# A helical minibinder against a bacterial SRPBCC domain-containing protein

A methionine on a short helix is the landmark of this site on a bacterial SRPBCC domain-containing protein. Around it lie hydrophobic loop residues, bordered by lysine and arginine.

Target sequence: MTAPIQATTTRTTFRMSTAVSAEIAAPPAAVWALLTDVAAQRRWNSTLTNIDGEIAAGGTVSLVAVASPGRTFKLKVSDVVAGEQMAWSDGFAPMFRGVRTFRLTALPAGGTRFAMDEVFAGLMLPMIAGSLPDFVPIFEAYAADLKRAAETGV

Starting binder, 65 residues: NKEAERLEGLILAYSIALTAKFLAGEDGKEPLEKLKEALKEYKEKFPNSNEDMINFIDFFLDIMQ

Here is the predicted structure of the unmutated complex.
Amino acid sequence: MTAPIQATTTRTTFRMSTAVSAEIAAPPAAVWALLTDVAAQRRWNSTLTNIDGEIAAGGTVSLVAVASPGRTFKLKVSDVVAGEQMAWSDGFAPMFRGVRTFRLTALPAGGTRFAMDEVFAGLMLPMIAGSLPDFVPIFEAYAADLKRAAETGV
Amino acid sequence: NKEAERLEGLILAYSIALTAKFLAGEDGKEPLEKLKEALKEYKEKFPNSNEDMINFIDFFLDIMQ
Repeated sequence: MTAPIQATTTRTTFRMSTAVSAEIAAPPAAVWALLTDVAAQRRWNSTLTNIDGEIAAGGTVSLVAVASPGRTFKLKVSDVVAGEQMAWSDGFAPMFRGVRTFRLTALPAGGTRFAMDEVFAGLMLPMIAGSLPDFVPIFEAYAADLKRAAETGV
Repeated sequence: NKEAERLEGLILAYSIALTAKFLAGEDGKEPLEKLKEALKEYKEKFPNSNEDMINFIDFFLDIMQ
């Protein structure tokens, strides 16, 4: 029925980005509620072993990724427009910074276009990039999990 | 704080030097050791300052092992 969810990574010496999008048969508010509820994230998101904190403007999120066991990432939440967008970021510019951006756009038929991208950039990226996981399958799972949760969470 | 700024500057300078050695295919042992020393001193003197820098350099040093 729908096209497969596919992520892409683009890489240069000092910048690496991964992006995915998906159309979700649920309104933006429902998708947003799943994205911003840490308890829900623990249930629907197969890419995390844990997530805690506050997914709101000025909040901090602590998470443990399946791909990086034993490492807790603390991310600052910014650029929040409820039901539409937010960003999670960490790092130490100009040496290295990661920014993950979430966007929701209402579709004419009542669904949502979900888009997520992450940009790693900085002078130390060449030394770090070989230790990073392949984000393509991670982003594809993330979008698929969210789509399933939003579409089945009746 | 002048001393915090001095150590932050050293951490940045050694990070740049280390990256330059890596990109040139050269031995980075000296700037790496200097980076470790500067971070250790910074954490001892200013443990509650510039958490983003501390967290990133700790992460970096961890993956470089």

The landmark is target M127. The binder has three helices and meets the site with helices 1 and 3. All structures and outcomes here come from a model's predictions, and none has been confirmed by experiment.

## Trial 1: F22->M

Binder F22, on helix 1, rests against target P126 and M127. With methionine there, the design is far less likely to bind, by the model. No reliable pose emerges. A flexible chain is probably a poor substitute for a flat ring lying against proline.

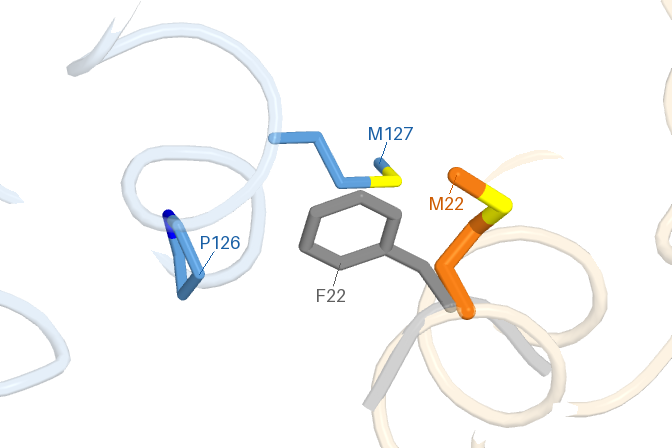
F22->M beside target P126 and M127, with the old side chain gray, the new one orange and target residues blue. Throughout, dashed lines are the polar contacts of just the one model drawn; some don't hold up in repeat predictions, and the text doesn't count them.

## Trial 2: L18->H and L23->N

On helix 1, L18 touches target M127, while L23 touches target F14 and P126. The variant is inferior by the score, and the starting design remains the running best. The model cannot place it confidently. Both mutations put polar groups against hydrophobic surface, so either could be responsible.

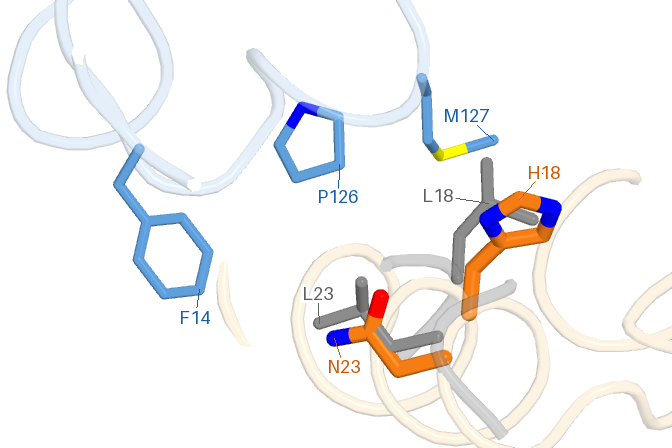
L18->H and L23->N, overlaid on the earlier pose, with target F14, P126 and M127.

## Trial 3: M53->W and D58->Q

On helix 3, M53 lies against target F92, and D58 only grazes target R71. By the model, binding becomes much less likely. The pose is uncertain. Tryptophan may be too bulky beside F92, though the loss of a negative charge near R71 could also contribute.

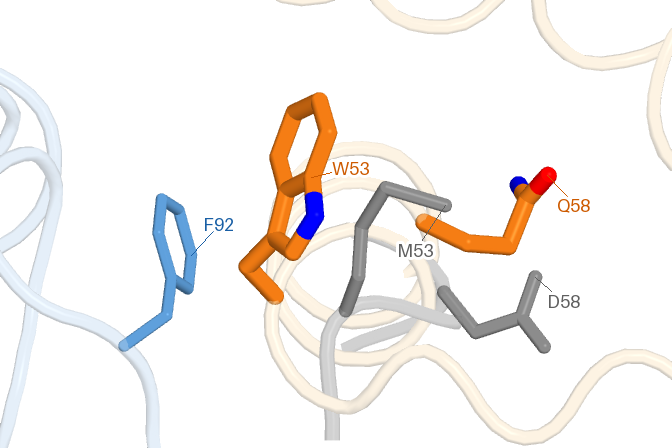
M53->W and D58->Q with target F92.

## Trial 4: S15->L

The small S15 of helix 1 sits against target M95 and M124. Leucine proves inferior by the score and is dropped. It keeps those neighbors and adds target L123, but binder L12 and I16 lose M95, and binder F56 loses target I128. Despite gains elsewhere, the larger side chain seems to disturb the surrounding fit.

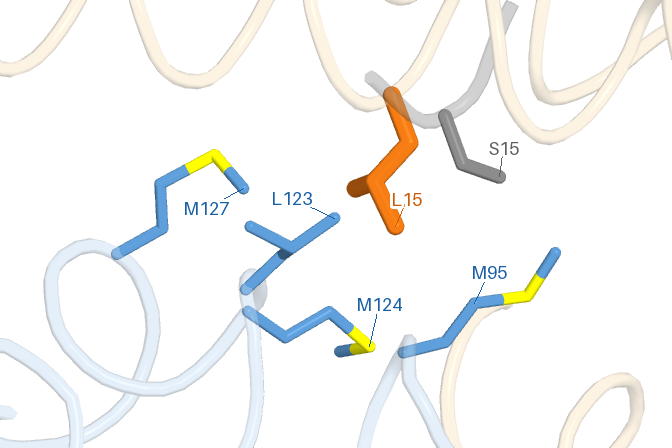
S15->L among target M95, L123, M124 and M127.

## Trial 5: L12->R and S15->T

Binder L12 contacts target P94 and M95, a helical turn from S15 and its partners M95 and M124. The model finds this pair about as likely to bind as the running best, which stays. R12 moves to target F92, and T15 keeps only M124. New helix 3 contacts with target F92 and F73 may offset the losses.

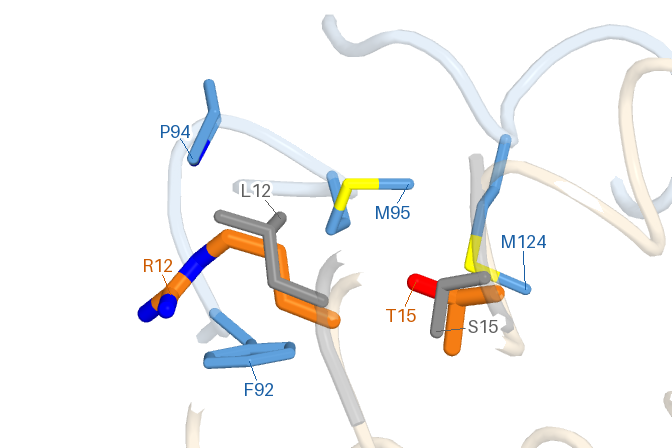
L12->R and S15->T with target F92, P94, M95 and M124.

## Trial 6: I16->W and L18->F

Binder I16 leans on target M95, and L18 on target M127. The result is far inferior by the score. No dependable pose is found. Rigid aromatic rings may crowd helix 1 against the target, but their effects cannot be separated.

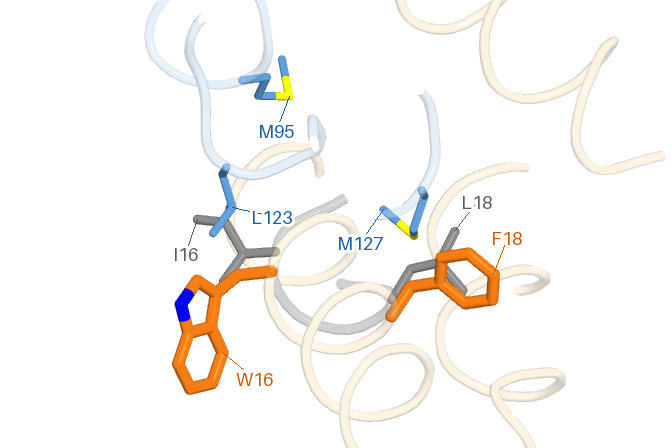
I16->W and L18->F near target M95, L123 and M127.

## Trial 7: I16->M

This mutation alters only I16, the neighbor of target M95. By the score it is essentially level with the running best, and it is not kept. Methionine touches M95 too, suggesting that either medium-sized hydrophobic side chain serves.

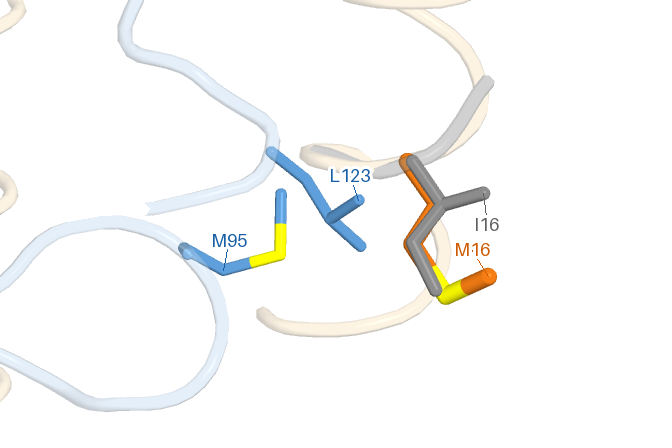
I16->M beside target M95 and L123.

## Trial 8: M53->L

Binder M53 meets the ring of target F92. Leucine makes the design more likely to bind, by the model, and this becomes the running best. L53 still touches F92. Elsewhere, binder T19 gains a hydrogen bond to the target L123 backbone, L23 reaches target T13, and F56 reaches target M95, while I16 loses M95 and both F60 and M64 lose M127. The more compact leucine may let the binder seat differently.

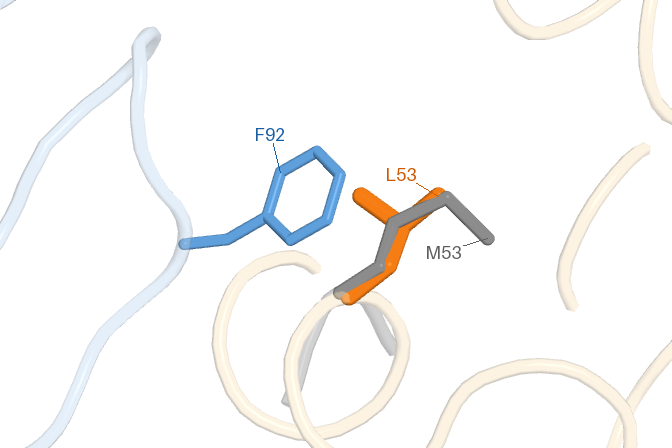
M53->L against target F92.

## Trial 9: S15->A and M64->K

In the running best, S15 touches target M124, and M64, in the tail after helix 3, merely brushes target M127. The pair is superior by the score, so both mutations carry forward. A15 contacts target M95 as well as M124, and K64 lies along M127 and hydrogen-bonds to its backbone. A small nonpolar side chain and a new polar anchor are both plausible contributors.

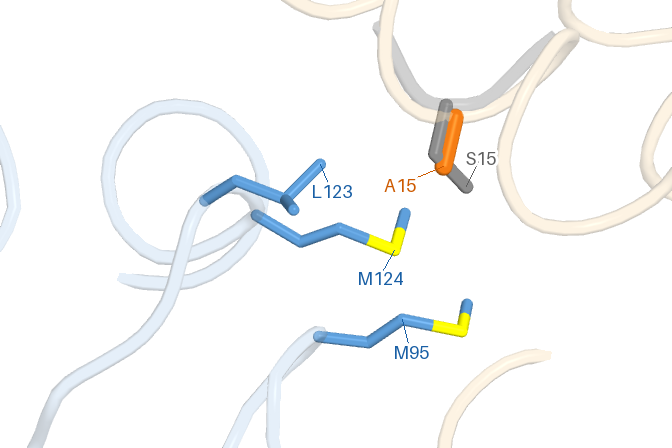
S15->A with target M95, L123 and M124.

## Trial 10: L23->Y and D52->M

Binder L23 covers target T13, F14 and P126, while D52 on helix 3 forms a salt bridge with target K76. The model rates the variant much less likely to bind. Y23 gives up T13 and hydrogen-bonds to the L123 backbone, which T19 no longer does. M52 touches target D90 and G91 but cannot form a salt bridge. The lost charge pair, the bulkier ring or both may be the cause.

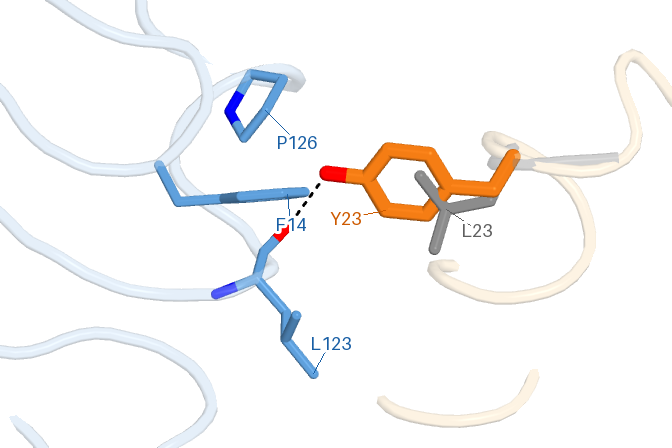
L23->Y with target F14, L123 and P126, the old binder overlaid on the new pose.

## Trial 11: L18->W

Binder L18 sits against target M127. Tryptophan is far inferior by the score. It reaches target M124 as well, but T19 loses its hydrogen bond, and binder F56 and F59 lose target I128 and F96, respectively. The large ring apparently wins local contact by disrupting the fit of both helices.

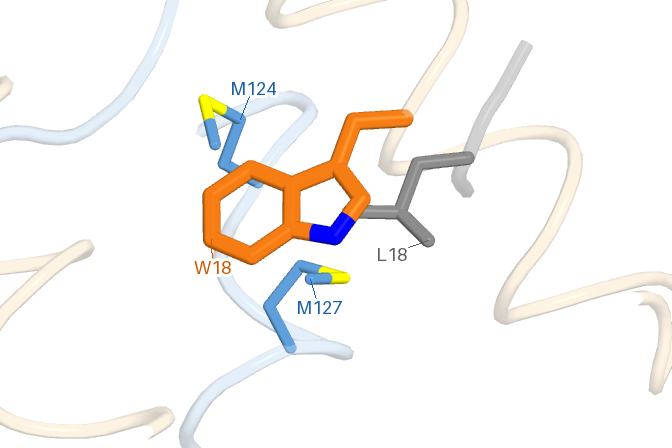
W18 replacing leucine (L18->W) beside target M124 and M127.

## Trial 12: T19->V and F22->R

Binder T19 touches target L123 and hydrogen-bonds to its backbone, while F22 covers target P126 and M127. Binding is far less likely with these mutations, by the model. The binder has no trustworthy placement. Valine lacks threonine's hydroxyl, and arginine brings charge to a hydrophobic patch, so either could be costly.

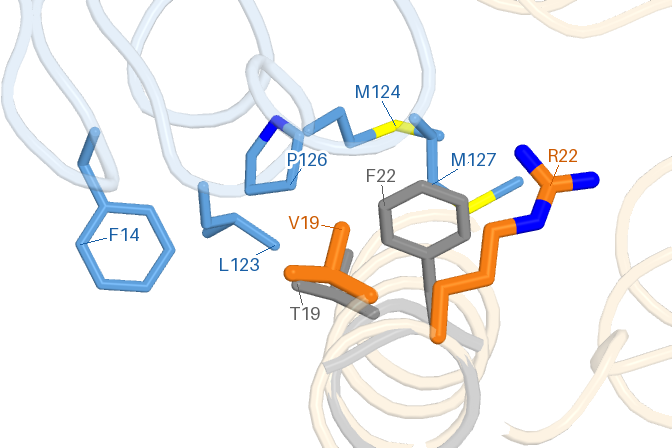
T19->V and F22->R, overlaid on the earlier pose, with target F14, L123, M124, P126 and M127.

## Trial 13: A15->V

Binder A15 nestles against target M95 and M124. By the score, valine is inferior, and alanine stays. V15 adds target L123 without losing either neighbor, so contacts alone do not explain the result. As with leucine, space may be tight, and valine also favors helices less than alanine does.

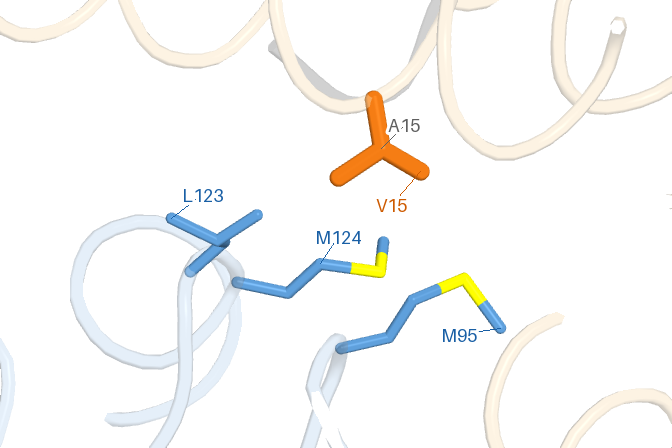
A15->V among target M95, L123 and M124.

## Trial 14: L18->Y and L53->M

Binder L18 contacts target M127, and L53 contacts target F92. The model considers this design far less likely to bind. Its pose is unresolved. Reversing M53->L may cost something, and tyrosine fits the pattern of poor results with rings at position 18.

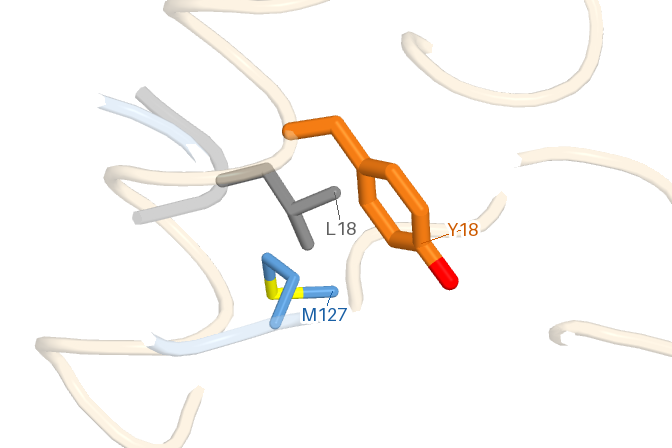
L18->Y next to target M127.

## Trial 15: F60->V

On helix 3, F60 spans target M124 and I128. Shrinking it gives a design much inferior by the score. V60 reaches only M124, and the hydrogen bonds from binder T19 and K64 both disappear. The full ring probably fills space that keeps the interface aligned.

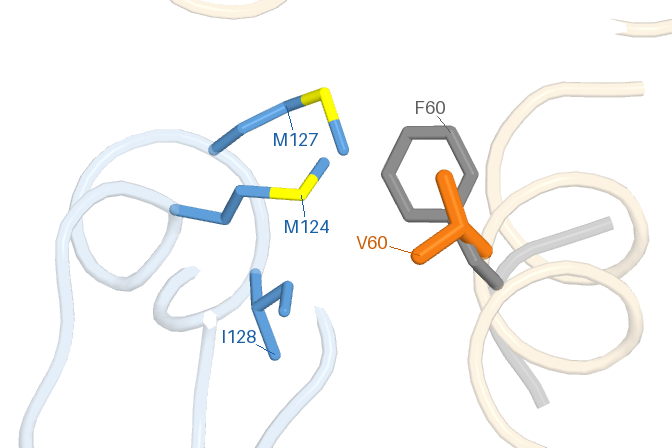
F60->V with target M124, M127 and I128.

## Trial 16: E33->S and L39->M

E33 and L39, both on binder helix 2, have no consistent contact with the target. The variant is more likely to bind, by the model, and becomes the running best. S33 still has no steady contact, and M39 only skims target M95. The contacts do not explain the gain, which may arise within the binder's own fold.

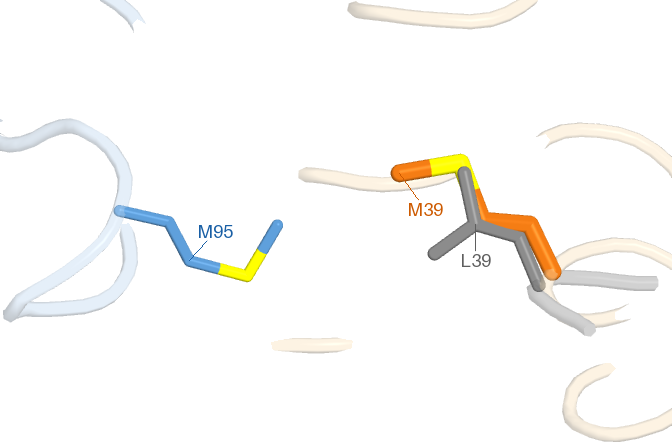
L39->M near target M95.

## The final design

The overall best comes from trial 16 and carries S15->A, E33->S, L39->M, M53->L and M64->K. It is far superior to the start by the score, and its predicted interface is confident.

Final sequence: NKEAERLEGLILAYAIALTAKFLAGEDGKEPLSKLKEAMKEYKEKFPNSNEDLINFIDFFLDIKQ

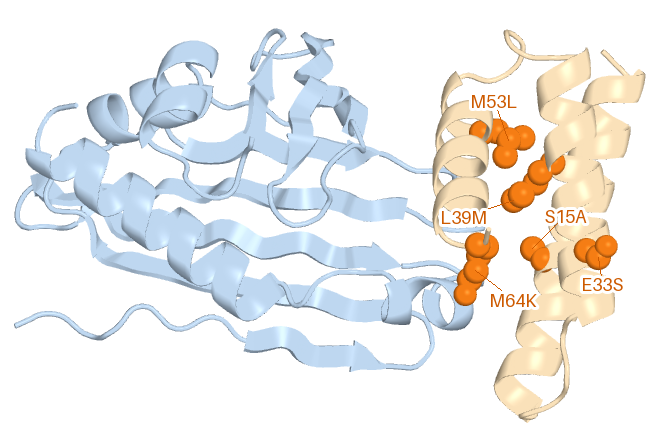
The final complex, with the target pale blue, the binder pale orange and side chains that differ from the start as orange spheres.

## What this target wants

The predictions favor a closely fitted hydrophobic face. On binder helix 1, that means a small residue at 15 against target M124, leucine at 18 against M127, phenylalanine at 22 over P126 and M127, and leucine at 23 by T13, F14 and P126. Position 16 accepts isoleucine or methionine.

On helix 3, they favor leucine at 53 against target F92 and phenylalanine at 60 against M124 and I128. Binder F56 and F59, never mutated here, make broad contact around target F96 and I128.

Polar contacts complete the modelled interface. Binder T19 and K64 hydrogen-bond to the backbones of target L123 and M127, and binder E51, D52 and D62 pair with target K74, K76 and R71, respectively. None is tested in isolation.

The predictions disfavor leucine or valine at 15, rings at 18, and loss of the ring at 22 or 60. Added bulk that gains a contact often leaves the design worse overall.